Interviewer: The target is a phosphopantetheine-binding protein from Burkholderiaceae: MKAAIRTILSEVARLDVPVESLDDQADLYAAGLSSLATVHVMLAMENTLGIEIPDRLLTRQLFRSISSLAAAAEQIKQEQEAA

The starting nanobody, numbered sequentially, is: EVQLVESGGGVVQPGGSLRLSCAASGFDGVFDFMYWYRQAAGIERELIASIDIGGDTDYVDSVKGRFTISRDNSENTMYLQMNSLRAEDTGLYYCTAIHIDELPDDFRIPRYWGQGTLVTVSS

In silico complex, binder last:
Amino acid sequence: MKAAIRTILSEVARLDVPVESLDDQADLYAAGLSSLATVHVMLAMENTLGIEIPDRLLTRQLFRSISSLAAAAEQIKQEQEAA
Amino acid sequence: EVQLVESGGGVVQPGGSLRLSCAASGFDGVFDFMYWYRQAAGIERELIASIDIGGDTDYVDSVKGRFTISRDNSENTMYLQMNSLRAEDTGLYYCTAIHIDELPDDFRIPRYWGQGTLVTVSS
């Protein structure tokens, strides 16, 4: 999951630093993630991972780090499979 | 309540044109991001075109040069001009809009969906 998130961020997030230079807990907003870029990341995650992120998770906390994005994506995939 | 209503779908011949509209009601503001999905039978939804609040657009390769997305912020309306239509463009076209709701210590990304308008390209 984290490798897929890193690929998505490198393609759409337009960060000020290379994604490779960030650890999993690094603050993406401090790395240059704009509010508009969060929409691009959300759309790329949904399209690439085949998930639909529920509105309750679309908050600033979701986009904080690679770890927060990956954890949410895993949880959503498990919920979709159980449905 | 915020509602998105698509219109402009219909049956056209190959090579024809349609202009889709997405009108928003119940929203007091300007959406930060608006976009079109399409869904053909038996296929997952495909994001085909997007436009942000600054007017920057993006398209998938399959529609570049044929489709044009635009928006009228004074009417809270988005358009999709579809030219040179082909049978492969047949599907249900959904409008989607996003408002980034900035809060003092957080933000929300409310996302709104339309019901879809059907486009059929057939001779």

Designer: All structures and outcomes here are predictions from evaluating modelled interfaces, not measurements.

Interviewer: What does the binder mutation pair E102R+F107Y do?

Designer: E102 hydrogen-bonds to target S35, while F107 rests against target Y29, T38 and R60. The design ranks about the same, so the starting sequence stays. R102 only grazes S35, but Y107 hydrogen-bonds to T38 and the S35 backbone, perhaps compensating.

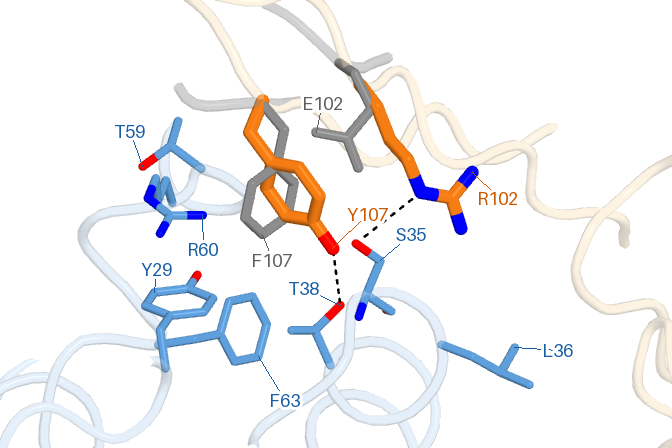
E102R+F107Y near target Y29, S35, T38 and R60, with old side chains gray, new ones orange and target residues blue. Each close-up shows one of several predicted models, with close polar atoms joined by dashes; a bond that most other predictions lack is treated as absent in the text.

Interviewer: What about I100L+I109T?

Designer: I100 touches target S35 and V39; I109 meets target F63 and forms a backbone hydrogen bond with L58. This design ranks lower. It has no reliable pose, so lost hydrophobic fit is only a guess.

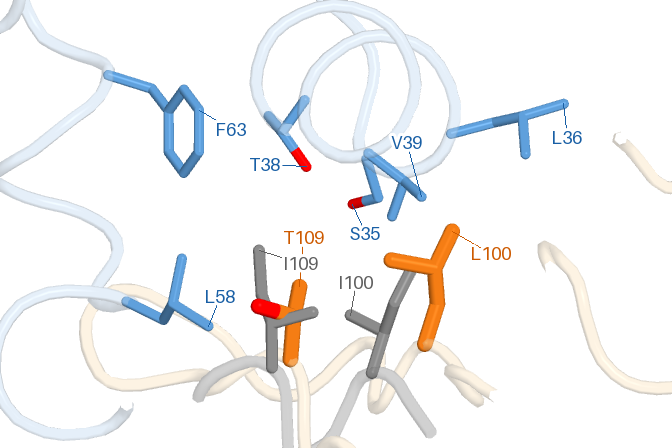
I100L+I109T beside target S35, V39, L58 and F63.

Interviewer: And H99Y+P104G?

Designer: Neither original residue steadily contacts the target. The ranking is essentially unchanged. Their replacements make no steady contact either, which may explain the tolerance.

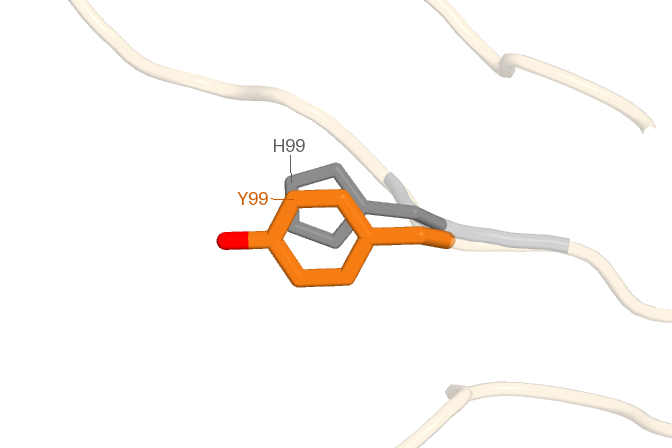
H99Y, with no target residue close enough to draw.

Interviewer: How does F107Q+R108Y fare?

Designer: F107 lies against target Y29, T38 and R60, and binder R108 against T59. The design is about as likely to bind, by the model. The pose shifts and Q107 makes little contact, but Y108 meets target R56 and T59, and binder R111 gains a salt bridge to target D55, possibly offsetting the missing ring.

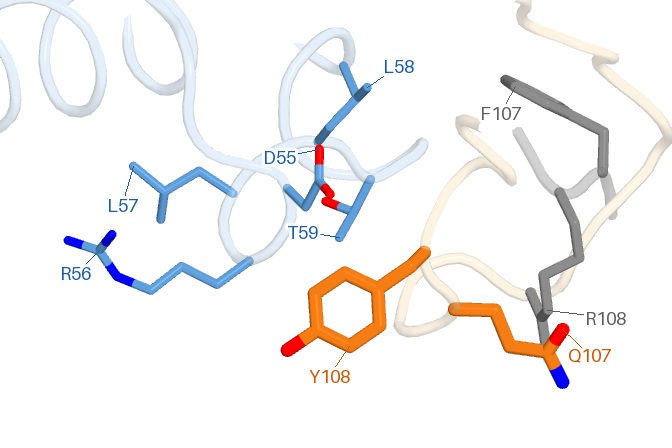
F107Q+R108Y near target R56 and T59, with the old binder laid onto the new pose.

Interviewer: What happens with H99Y+L103P?

Designer: Neither H99 nor L103 has a steady target partner. The design ranks about level. The new residues find no partner either, and this loop, CDR3, seems to accommodate proline's rigid backbone here.

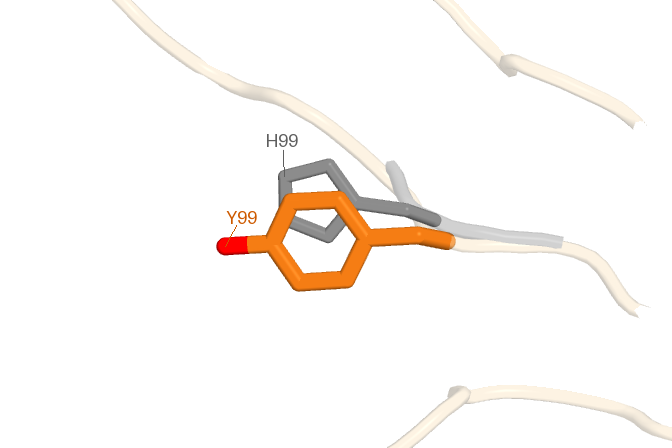
H99Y, with no target residue within drawing distance.

Interviewer: And D106Y+R111I?

Designer: D106 hydrogen-bonds to the target's R60 backbone. R111 lies against target M42, forms a salt bridge with E46 and hydrogen-bonds to the target's I53 backbone. The design is less likely to bind, by the model. No dependable pose emerges, though isoleucine cannot supply arginine's polar interactions.

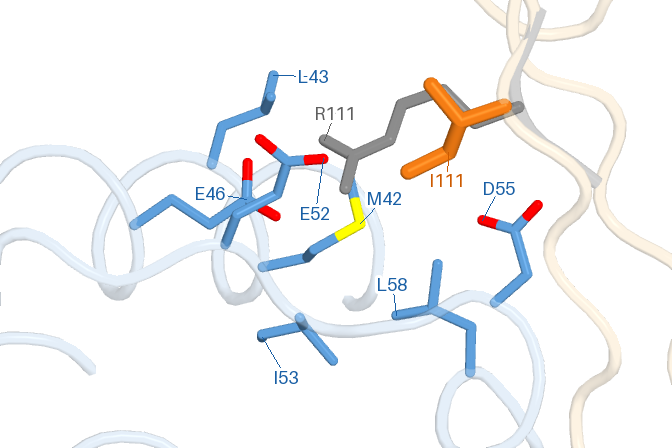
R111I laid onto the earlier design's pose, near target M42, E46 and I53.

Interviewer: What about F33N+L103I?

Designer: F33 covers target L36, V39, H40 and L43; binder L103 has no steady contact. This one ranks lower. Its placement is uncertain, but small, polar asparagine probably suits that largely hydrophobic helix face poorly.

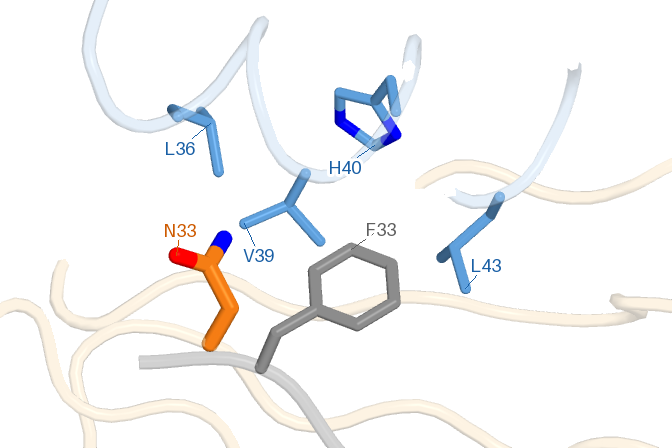
F33N beside target L36, V39, H40 and L43.

Interviewer: How about Y35V+I100T?

Designer: Binder Y35 touches target L43, and I100 touches target S35 and V39. The ranking hardly moves. Both smaller residues keep those partners, suggesting that neither position needs its full bulk.

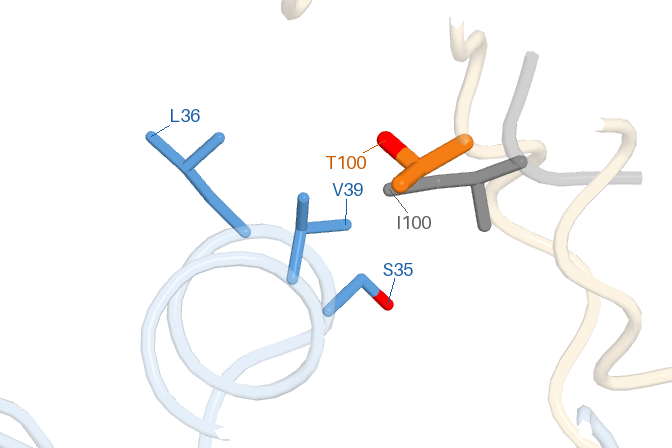
I100T beside target S35, L36 and V39.

Interviewer: And R108N+R111N?

Designer: R108 contacts target T59, while R111 engages target M42, E46 and I53. The design ranks far lower, leaving the start as the best design so far. The pose is unresolved, but short, neutral asparagine cannot reproduce the E46 salt bridge, a plausible cost.

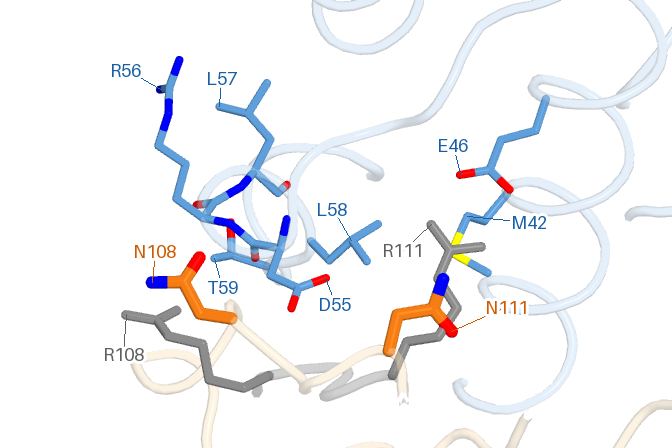
R108N+R111N laid onto the earlier design's pose, near target M42, E46 and T59.

Interviewer: What does F33L+D58K do?

Designer: F33 spans target L36, V39, H40 and L43; binder D58 has no steady partner. The design ranks higher and becomes the best design so far. L33 keeps V39 and L43, and K58 brushes target V12 and H40. Binder L47 now meets target L43 and N47, and binder D52 meets H40, although I109 loses its bond to target L58 and R111 its contact with M42. Leucine may let its neighbours settle against the helix, but either mutation could be responsible.

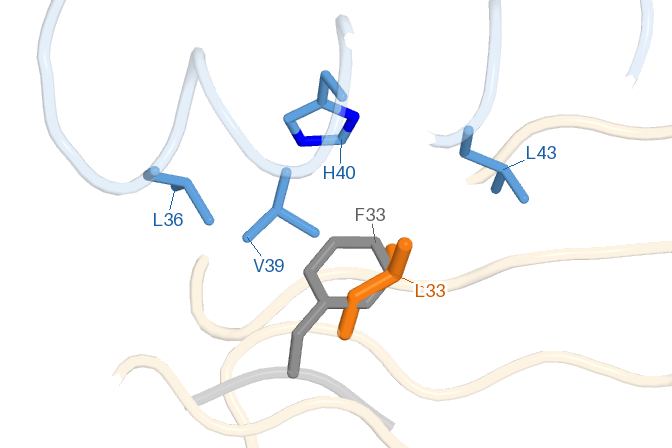
F33L beside target L36, V39, H40 and L43.

Interviewer: What about adding D101E+P110L?

Designer: Neither D101 nor P110 steadily touches the target. The design is far more likely to bind, by the model, and all four mutations carry forward in the best design so far. The new residues make no steady contact themselves. However, binder F107 and I109 gain backbone hydrogen bonds to target R60 and L58 respectively, and I109 reaches target T38. Removing proline may free the loop to align with the target backbone, though the effect of E101 cannot be separated out.

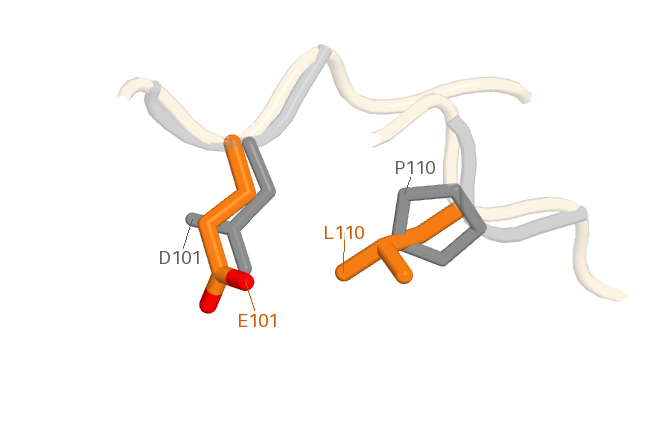
D101E+P110L, with no target residue near enough to show.

Interviewer: How does L33D+R111G compare?

Designer: L33 sits on target V39 and L43, and R111 on target M42, E46 and I53. The design ranks far lower, with no trustworthy pose. Putting a charge against hydrophobic residues and deleting the arginine side chain could both hurt.

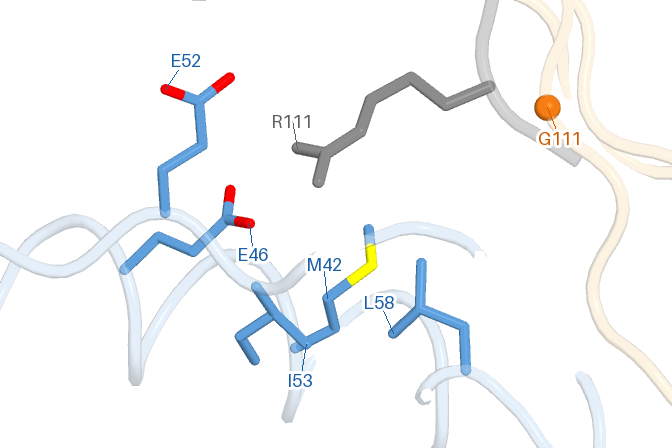
R111G near target M42, E46 and I53.

Interviewer: And I53W+F107L?

Designer: The binder's I53 touches target L36; F107 contacts target Y29, T38, T59 and R60. By the model, this design is less likely to bind. W53 has no steady contact, and neighbouring D52 loses its hydrogen bond to target H40. L107 keeps R60 and meets target S35 but gives up the rest. Poorer fit at either site could explain it.

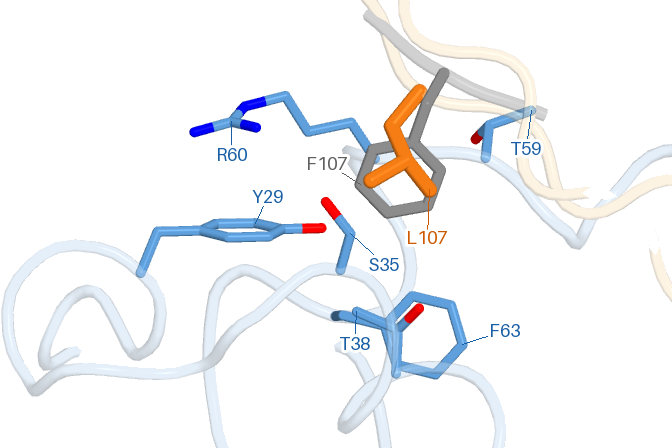
F107L among target Y29, S35, T38, T59 and R60.

Interviewer: What happens with I109V+R111E?

Designer: I109 nestles among target T38, V39, L58 and F63, and R111 pairs with target E46. The design ranks far lower. V109 retains only L58, E111 puts a negative charge near E46, and binder R45 loses its salt bridge to target E52. Repulsion and thinner packing probably both contribute.

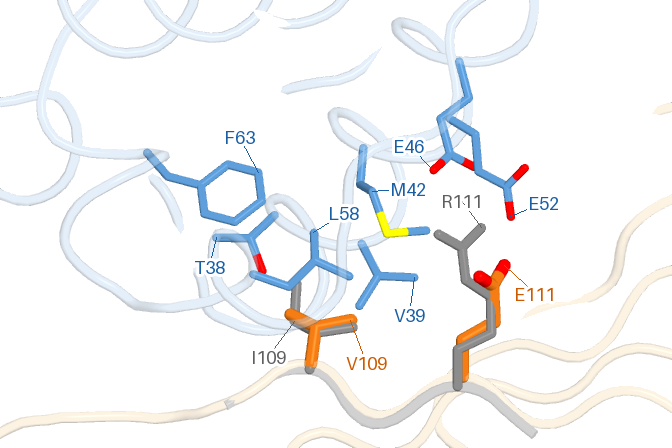
I109V+R111E near target T38, E46, L58 and F63.

Interviewer: How about I100L+F107V?

Designer: I100 meets target S35 and V39; F107 meets target Y29, T38, T59 and R60. This design ranks lower. L100 keeps both partners, whereas V107 keeps only the backbone hydrogen bond to R60, so losing the ring's packing is the likelier cause.

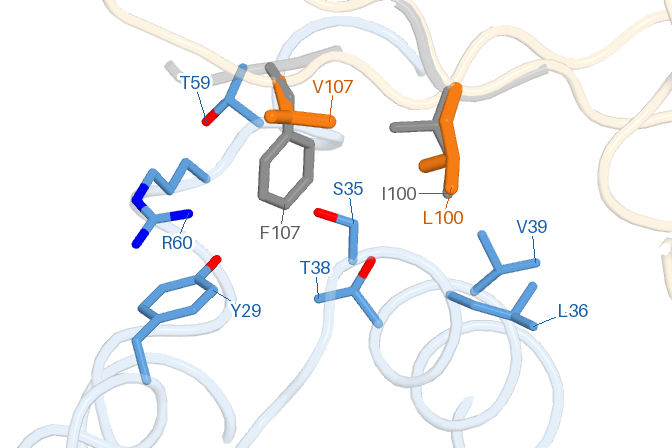
I100L+F107V near target Y29, S35, V39 and R60.

Interviewer: And L33N+I98L?

Designer: Both original residues touch target V39, and L33 also reaches L43. The design is far less likely to bind, by the model. N33 loses L43, while L98 adds target M42 and binder R111 loses it. A polar residue at 33 again looks unsuitable, though L98 may also disturb R111.

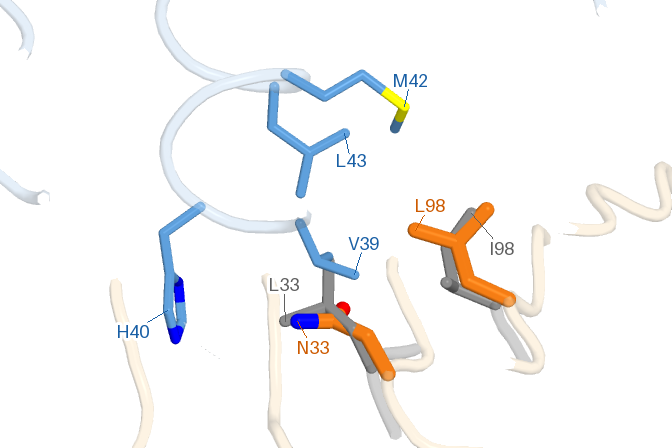
L33N+I98L beside target V39, M42 and L43.

Interviewer: What does D106G+F107W do?

Designer: D106 bonds to the target's R60 backbone, and F107 sits among target Y29, T38, T59 and R60. The design ranks lower. W107 adds target S35 and F63, but G106 loses the hydrogen bond. That loss, or glycine's flexibility, may outweigh the broader packing.

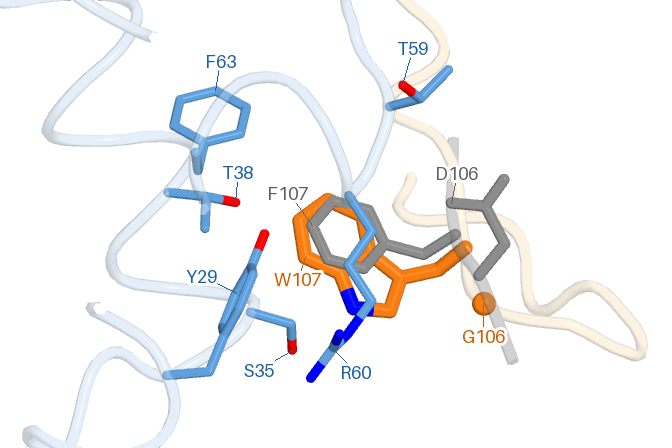
D106G+F107W near target Y29, S35, R60 and F63.

Interviewer: And L33F+D52S?

Designer: L33 contacts target V39 and L43; D52 touches target L36 and hydrogen-bonds to H40. This design ranks lower. F33 covers L36, V39 and H40 but misses L43, and S52 has no steady contact. The bulkier ring or the missing hydrogen bond could be responsible.

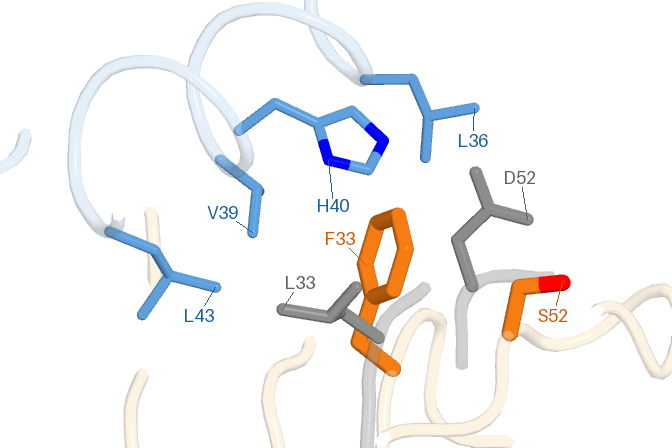
L33F+D52S beside target L36, V39, H40 and L43.

Interviewer: Which design is best overall?

Designer: F33L+D58K+D101E+P110L, which ranks far higher than the start and has a moderately confident predicted interface. Its sequence is: EVQLVESGGGVVQPGGSLRLSCAASGFDGVFDLMYWYRQAAGIERELIASIDIGGDTKYVDSVKGRFTISRDNSENTMYLQMNSLRAEDTGLYYCTAIHIEELPDDFRILRYWGQGTLVTVSS

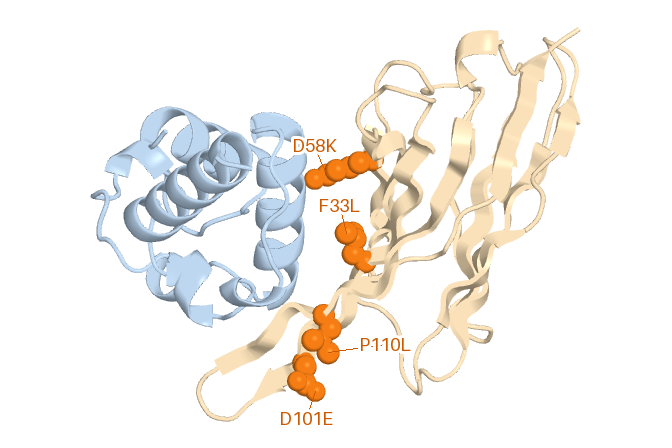
The final complex, with the target pale blue, the binder pale orange and side chains that differ from the start as orange spheres.

Interviewer: What does this target want from a binder?

Designer: The predictions favor hydrophobic cover for the target helix bearing L36, V39 and L43, supplied by binder L33, Y35, L47, I53, I98 and I100, with D52 bonding to target H40. In CDR3, they favor phenylalanine at 107 and isoleucine at 109, packed against the target with their backbones bonded to its R60 and L58. They also favor aspartate at 106 for the R60 backbone and arginine at 111 opposite target E46. The binder pair E101 and L110 appears to help indirectly, through loop shape.

Because the mutations come in pairs, single-position preferences remain inferences. Still, every design that replaces R111 or puts asparagine or aspartate at 33 ranks lower, so those are the clearest changes to avoid.